What Shikimate Kinase Asks of a Small Binder

Which residue stands out where this binder sits? A tryptophan, the bulkiest and most distinctive side chain of the site. The target is shikimate kinase, a bacterial enzyme on the pathway to the aromatic amino acids, and the binder is a 73-residue miniprotein. Every structure and every outcome below is a structure prediction model's opinion, not a laboratory measurement.

Target sequence: MKKRIVHVFGASGAGTSTLGRALTEYGYTHLDTDDYYWKPTDPMFLASRPKEERVQLLARDIAGCRKCSITGSLTGWGDVFIPQFTLAVWLLTSTNLRIERLERREYERFGERICPGGDMYEEHIRFIEWAKTYDTAIDDSRNRLTHTNWSHLLQCPLIVLDGSRPVEQLVQSVLATL

Starting design: QKRNYIFVESDEVSPEHAKQFMNTFLIILRRKLKKKGYSPEEIEKKVNEYKEIFKKLSPSEVIFLSLELSEEL

The predicted pose of the binder on its target:
Amino acid sequence: MKKRIVHVFGASGAGTSTLGRALTEYGYTHLDTDDYYWKPTDPMFLASRPKEERVQLLARDIAGCRKCSITGSLTGWGDVFIPQFTLAVWLLTSTNLRIERLERREYERFGERICPGGDMYEEHIRFIEWAKTYDTAIDDSRNRLTHTNWSHLLQCPLIVLDGSRPVEQLVQSVLATL
Amino acid sequence: QKRNYIFVESDEVSPEHAKQFMNTFLIILRRKLKKKGYSPEEIEKKVNEYKEIFKKLSPSEVIFLSLELSEEL
Repeated sequence: MKKRIVHVFGASGAGTSTLGRALTEYGYTHLDTDDYYWKPTDPMFLASRPKEERVQLLARDIAGCRKCSITGSLTGWGDVFIPQFTLAVWLLTSTNLRIERLERREYERFGERICPGGDMYEEHIRFIEWAKTYDTAIDDSRNRLTHTNWSHLLQCPLIVLDGSRPVEQLVQSVLATL
Repeated sequence: QKRNYIFVESDEVSPEHAKQFMNTFLIILRRKLKKKGYSPEEIEKKVNEYKEIFKKLSPSEVIFLSLELSEEL
């Protein structure tokens, strides 16, 4: 039986992890790229792993499952996995909605530390300002330009979905394409 | 190998998203033409020709064509 790997990508805050968690109800192990990109510090997001370590860890977890979703961005380090993808999903979500989701998630995770006077406030503001640039940035980070180039490297079908839809509808669109 | 694109119907893809895909294609086009030695005037002429084509397309068609054309560059 052939492995089924669904790669879900898009802007930070687009809903890629939410879709990945929902796909677990259909037997798809959820592999979030943030879990491989970042060292497991408390708080999170303090230090990234070397590229080779990210690849090794993700490859191990892929090998351990029959069906999985890989959610988040792999640009710059995950090219080696492209031949294994069964389906790629690009979620499009407006900047206003993405920022609303990111601010809520950041507060749930870090609380008062990201508020004015907190020790993570400036880092949070820099993250939010960076996240706003997805559609206009021309650098080599997570943005529409790098994701367009990423799409050219894909060897599987690519579907483009509106990430503001209810997650149950997104799941059905993914399953119908598999 | 070519990919098949599967788009949700046009009422689920906003004109704003489509415009952003077109803008990304145009960035890639400008870079490619500049590398090939086209003058700024020649580049802008080509860019405007594509803008006129995109004006006639639905949001889903704009996204599809932007990705197809940028891949061919």

What surrounds that tryptophan, W90? It shares the site with the target's L92, a strand running from L158 to D162, and a helix carrying R144, L145, T148 and H152. In the starting design, the binder's strand 1 pairs with the L158 strand through backbone hydrogen bonds. Its helix 1 lies against R144 and L145, and its helix 3 reaches W90 and H152. Each design below is compared with the best design so far, which at first is the starting design. Replacements are kept only when the prediction improves.

1. Is the V8I + L67P variant predicted to strengthen or weaken binding to the target? Prediction: weaken it, by a wide margin, so the best design so far stays as it is. Before the change, V8 in strand 1 packs against the target's L161, and L67 in helix 3 packs against W90. The variant has no reliable predicted placement, so its new contacts cannot be read. Proline fits poorly inside a helix, which may contribute, but the pair is not separated.

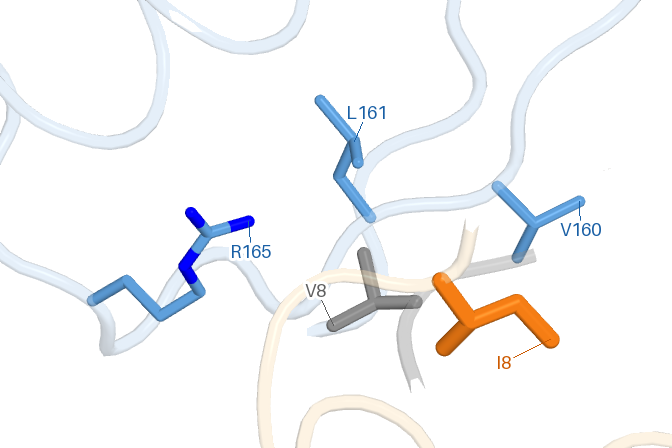
Close-up of V8I laid onto the earlier design's pose, with the old side chain gray, the new one orange, and the target's V160, L161 and R165 blue. Throughout, dashed lines are the polar contacts of just the one model drawn; a bond that most other predictions lack is treated as absent in the text.

2. Would Y5T + V8N + I63M be considered an affinity-maturing change? Prediction: no, it erodes affinity severely, and nothing is carried forward. Y5, in the loop before strand 1, rests on the target's L158. V8 covers L161, and I63 in helix 3 only grazes L92. Again the model gives no trustworthy position for the variant. One plausible factor is N8, a polar side chain where a greasy one had faced leucine, though three replacements arrive together.

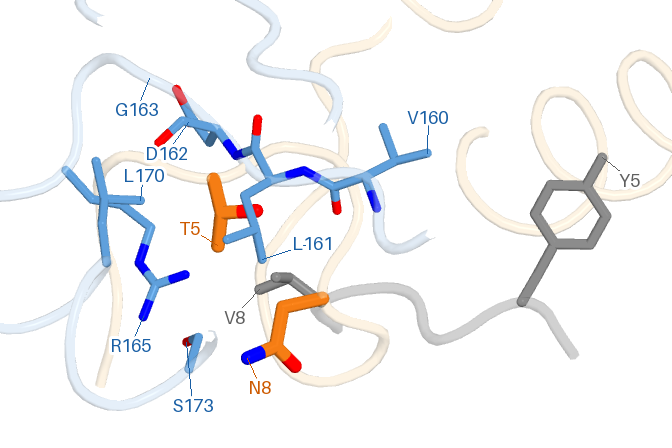
Close-up of V8N and Y5T laid onto the earlier design's pose, near the target's V160, L161, D162 and R165.

3. Assess whether H17Q + E71R damages binding to the target. Prediction: it doesn't; binding improves, and both replacements join the best design so far. In helix 1, H17 packs on the target's L92 and T93. Q17 keeps L92 and adds side-chain hydrogen bonds to the backbone of T93 and to R144. In helix 3, R71 keeps E71's backbone hydrogen bond to H152 and its packing there. Q20 loses a hydrogen bond to D135. The new polar contacts of Q17 may explain the gain, but E71R is not tested apart.

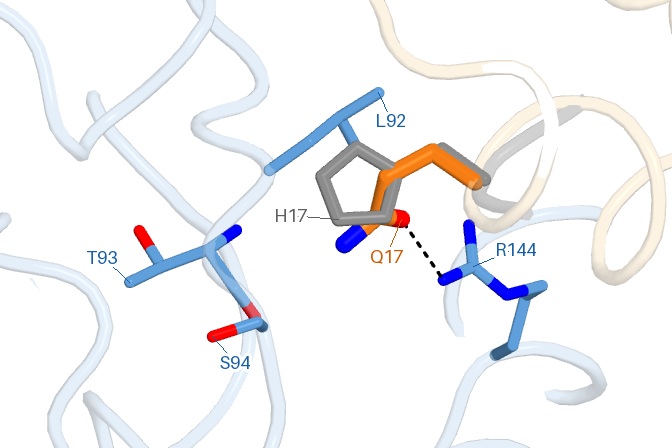
Close-up of H17Q with the target's L92, T93, S94 and R144.

4. Which direction does the affinity for the target move with Q20E + R71Q? Prediction: downward, so Q20 and R71 remain. Q20, in helix 1, lies against the target's D135 and R144. E20 still touches both, but now sets a negative charge close to the negative D135. Q71 keeps the backbone hydrogen bond and the packing that R71 makes with H152. Repulsion between E20 and D135 is therefore a reasonable suspect, not a proven one.

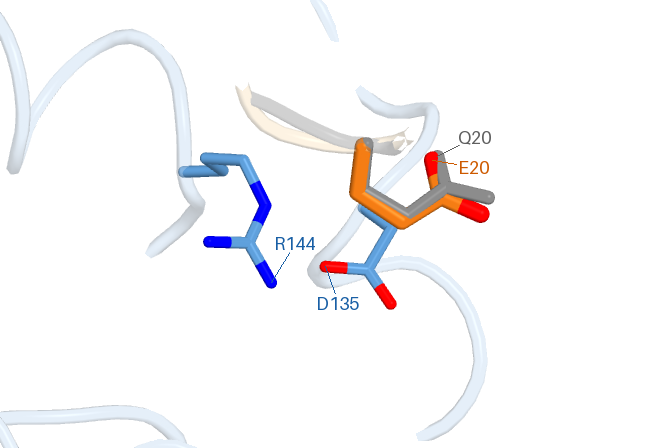
Close-up of Q20E with the target's D135 and R144.

5. Is the Y5I + E9A variant predicted to strengthen or weaken binding to the target? Prediction: neither; it stays about the same, and the best design so far is unchanged. I5 keeps the backbone-to-backbone hydrogen bond that Y5 makes with the target's L158. E9, in the loop after strand 1, packs on L161, whereas A9 only brushes V160. The retained backbone bond may help the design hold level despite the trimmed side chain.

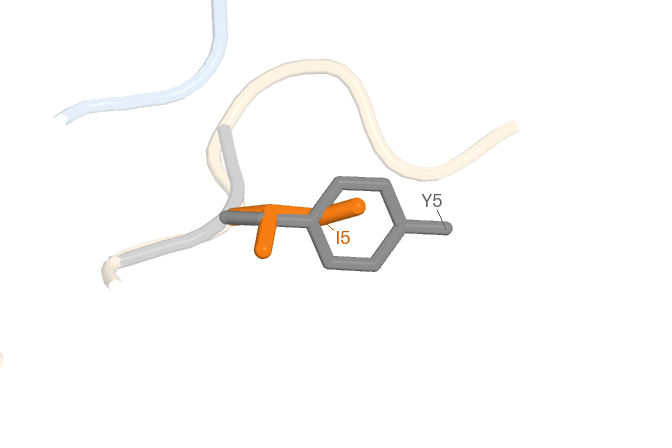
Close-up of Y5I, with no target residue near enough to be drawn.

6. Would I28P + S70G be considered an affinity-maturing change? Prediction: no, it erodes affinity by a large amount, and both replacements are dropped. I28, in helix 1, packs on the target's L145; P28 keeps no lasting contact. S70, in helix 3, hydrogen-bonds to H152, while G70 has no side chain to do so and merely grazes it. Both losses fit the result, and the pair cannot divide the blame.

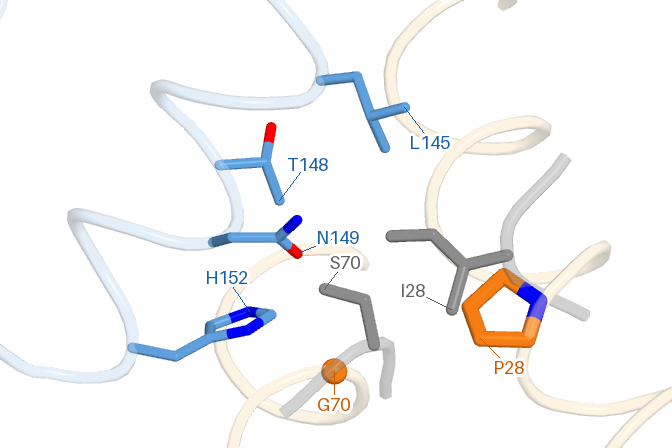
Close-up of I28P and S70G with the target's L145, T148, N149 and H152.

7. Assess whether K2Q + F21D + I63M damages binding to the target. Prediction: it does; binding suffers, and the best design so far stands. F21, in helix 1, packs on the target's W90, L92 and R144. D21 trades that packing for a salt bridge with R144. K2, in the first loop, hydrogen-bonds to Q155, and Q2 loses touch. M63, in helix 3, gains packing on L92. A likely reason is that one charge pair does not repay the lost aromatic packing, though K2Q may also matter.

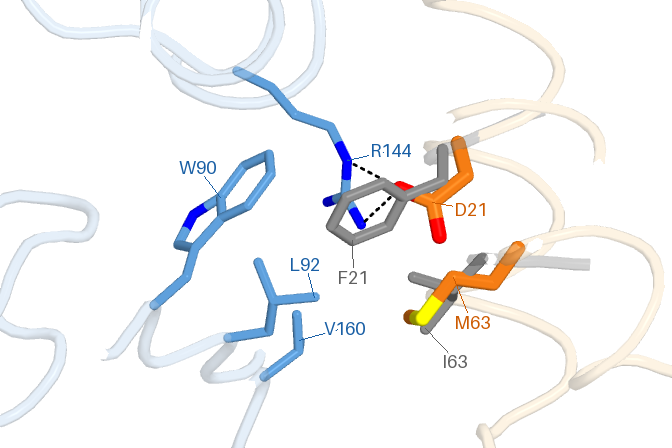
Close-up of F21D and I63M with the target's W90, L92, R144 and V160.

8. Which direction does the affinity for the target move with I6P + Q20F? Prediction: sharply downward, with neither replacement kept. F20, in helix 1, touches more of the target than Q20 did, adding W90, L92 and Y134 to D135 and R144. Yet the whole binder shifts. F7 loses its backbone hydrogen bond with V160 and its packing on I159, and V8 leaves V160. I6, in strand 1, had only grazed L158; P6 has no steady contact. Proline suits a paired strand poorly, which may matter here, but F20 could also push the binder aside.

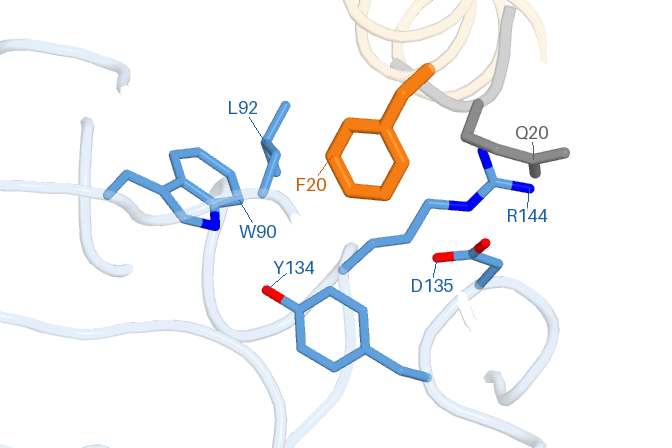
Close-up of Q20F with the target's W90, L92, Y134, D135 and R144.

9. Is the F7I + T24V variant predicted to strengthen or weaken binding to the target? Prediction: strengthen it, and both replacements are carried forward. I7, in strand 1, keeps F7's backbone hydrogen bonds with the target's L158 and V160 and its packing on I159, but gives up P157. V24, in helix 1, touches the same R144, L145 and T148 as T24. The contacts explain little; valine's greasier surface beside L145 is one possible reason.

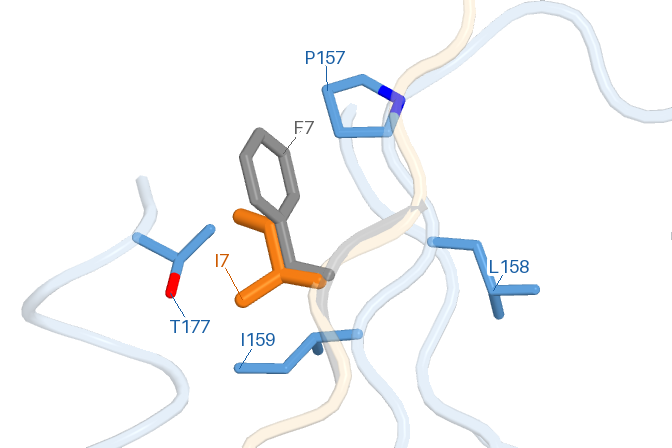
Close-up of F7I with the target's P157, L158, I159 and T177.

10. Would V24A + I27T be considered an affinity-maturing change? Prediction: no, it erodes affinity, so V24 and I27 stay. A24 reaches only the target's R144, losing L145 and T148. T27, also in helix 1, packs on L145, where I27 had just grazed I138. Elsewhere, N4 loses a hydrogen bond to the backbone of L154, and L67 no longer packs on W90. Alanine's smaller side chain plausibly leaves L145 less covered, though I27T is not ruled out.

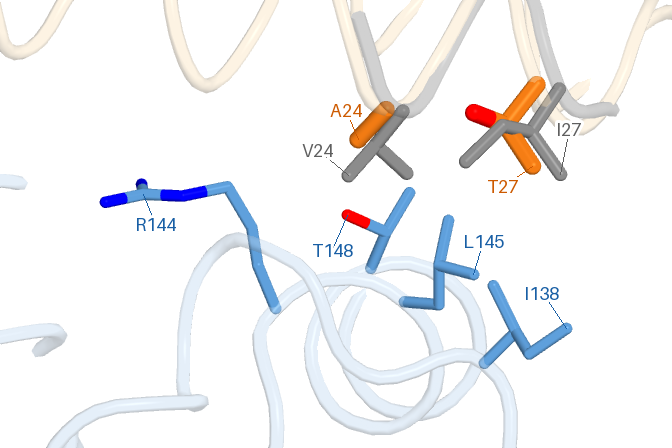
Close-up of V24A and I27T with the target's I138, R144, L145 and T148.

11. Assess whether E12G + Q20D damages binding to the target. Prediction: it doesn't; binding is stable, and the best design so far keeps E12 and Q20. E12, in the loop before helix 1, sits near the target's like-charged D162, and G12 removes that charge. D20 brings a negative charge near D135 but also forms a salt bridge with R144. Y5 gains packing on P157, while N4 loses its hydrogen bond to the backbone of L154. Favorable and unfavorable charge effects may roughly cancel.

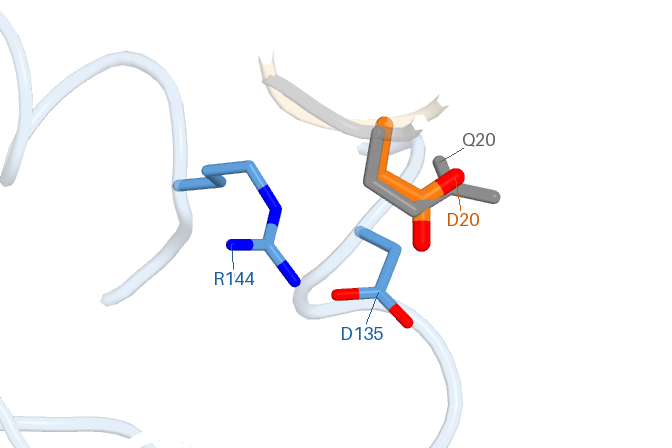
Close-up of Q20D with the target's D135 and R144.

12. Which direction does the affinity for the target move with Y5P + E12G + V13F? Prediction: upward, and all three replacements enter the best design so far. P5 keeps the backbone hydrogen bond with L158 and packs on P157. G12 again removes the charge beside D162. V13, in the same loop, has no steady contact, whereas F13 packs on L92, V160, L161 and D162. E9 now hydrogen-bonds to the backbone of D162 and packs on R165, but loses S173; N4 loses the backbone of L154 and Q17 loses L92. The broad aromatic contact of F13 is a likely contributor, not an isolated one.

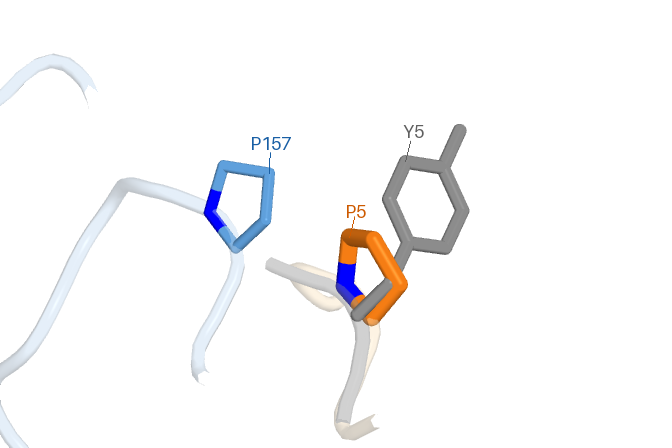
Close-up of Y5P with the target's P157.

13. Is the G12E + S70E variant predicted to strengthen or weaken binding to the target? Prediction: weaken it greatly, so G12 and S70 remain. E12 returns a negative charge to the neighborhood of the target's D162. E9 loses its hydrogen bond to the backbone of D162 and its packing on R165, regaining only S173. E70 keeps the hydrogen bond to H152 and adds packing, yet R71 loses its backbone bond to that residue. Repulsion at D162 may contribute; S70E's share is unknown.

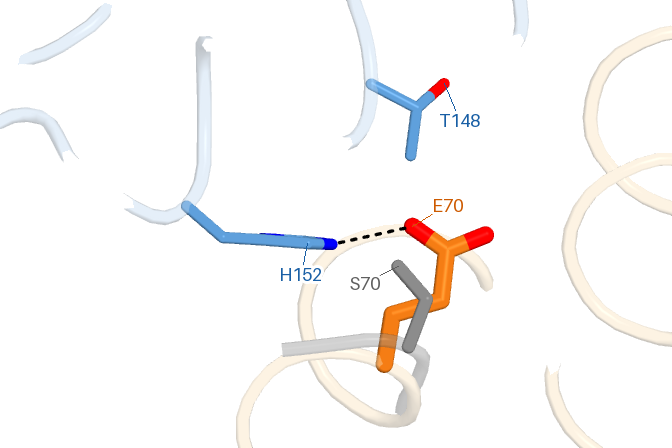
Close-up of S70E with the target's T148 and H152.

14. Would I6Q + L67F be considered an affinity-maturing change? Prediction: no, it erodes affinity heavily, and neither replacement is kept. I6 only grazes the target's L158, while L67 packs on W90. The variant has no dependable predicted placement, so how F67 would meet W90 is unknown. The earlier contacts do not settle which replacement does the harm.

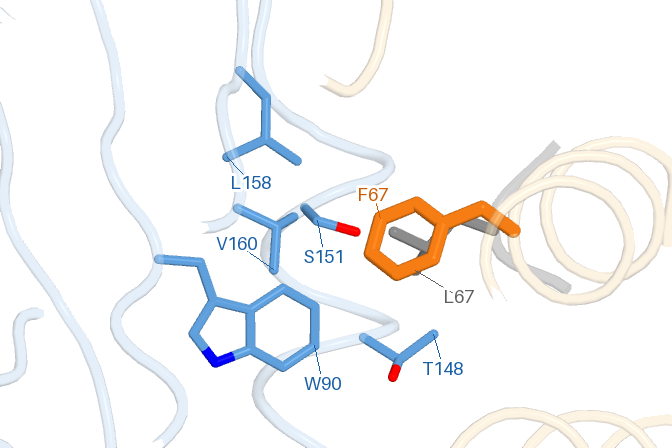
Close-up of L67F laid near the target's W90, T148, S151, L158 and V160.

15. Assess whether N4P + E9S damages binding to the target. Prediction: it doesn't; binding is stable, and the best design so far stays as it is. P4 keeps N4's packing on the target's Q155 and C156 but loses the side-chain hydrogen bond to the backbone of C156. S9 keeps the backbone bond with V160 and the packing on L161, while losing the salt bridge with R165 and the hydrogen bond to the backbone of D162. The contacts do not explain why these losses cost so little.

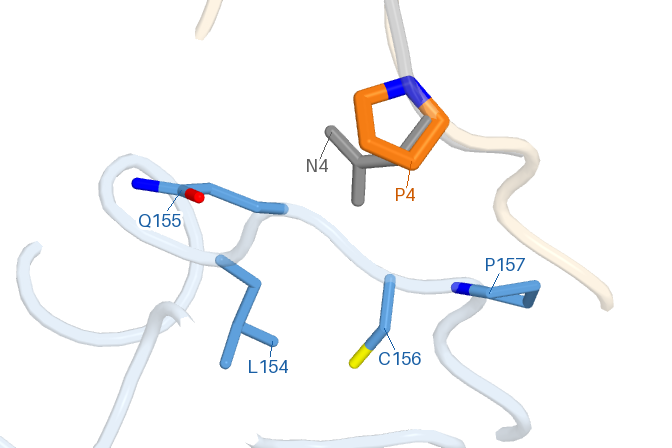
Close-up of N4P with the target's L154, Q155, C156 and P157.

Which design finishes best? The one formed in trial 12, carrying H17Q + E71R + F7I + T24V + Y5P + E12G + V13F. It is predicted to bind far better than the starting design.

Final design: QKRNPIIVESDGFSPEQAKQFMNVFLIILRRKLKKKGYSPEEIEKKVNEYKEIFKKLSPSEVIFLSLELSREL

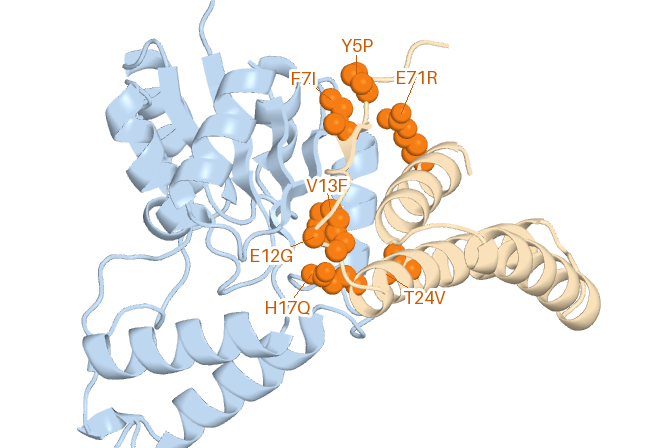
The whole final complex, with the target pale blue, the binder pale orange, and side chains that differ from the start shown as orange spheres.

What does this target want from a binder? The predictions favor a strand that pairs by backbone with L158 and V160, carried by binder positions 5, 7 and 9. Position 5 accepts isoleucine or proline in designs that hold level or improve, but proline or glutamine at position 6 appears only in designs that fall far.

Where do greasy side chains belong? The predictions favor phenylalanine at 21 against W90 and L92, valine at 24 and isoleucine at 28 near L145, and leucine at 67 against W90. Phenylalanine at 13, over L92, V160 and L161, arrives in an improved design, though never alone.

Where does polarity matter? Glutamine suits 17, near T93 and R144, and neutral glutamine remains the safest choice at 20, between D135 and R144: glutamate comes with a loss, aspartate only breaks even. Serine at 70 is favored beside H152, since glycine and glutamate there both come with large losses. Position 71 holds H152 through its backbone, so its side chain looks less critical.

What should be avoided? Proline within the helices, and probably a negative charge at 12 near D162, though removing it in trial 11 brings no net gain. Positions 4 and 9 look more forgiving. Because the replacements always come in groups, these remain leanings, not rules.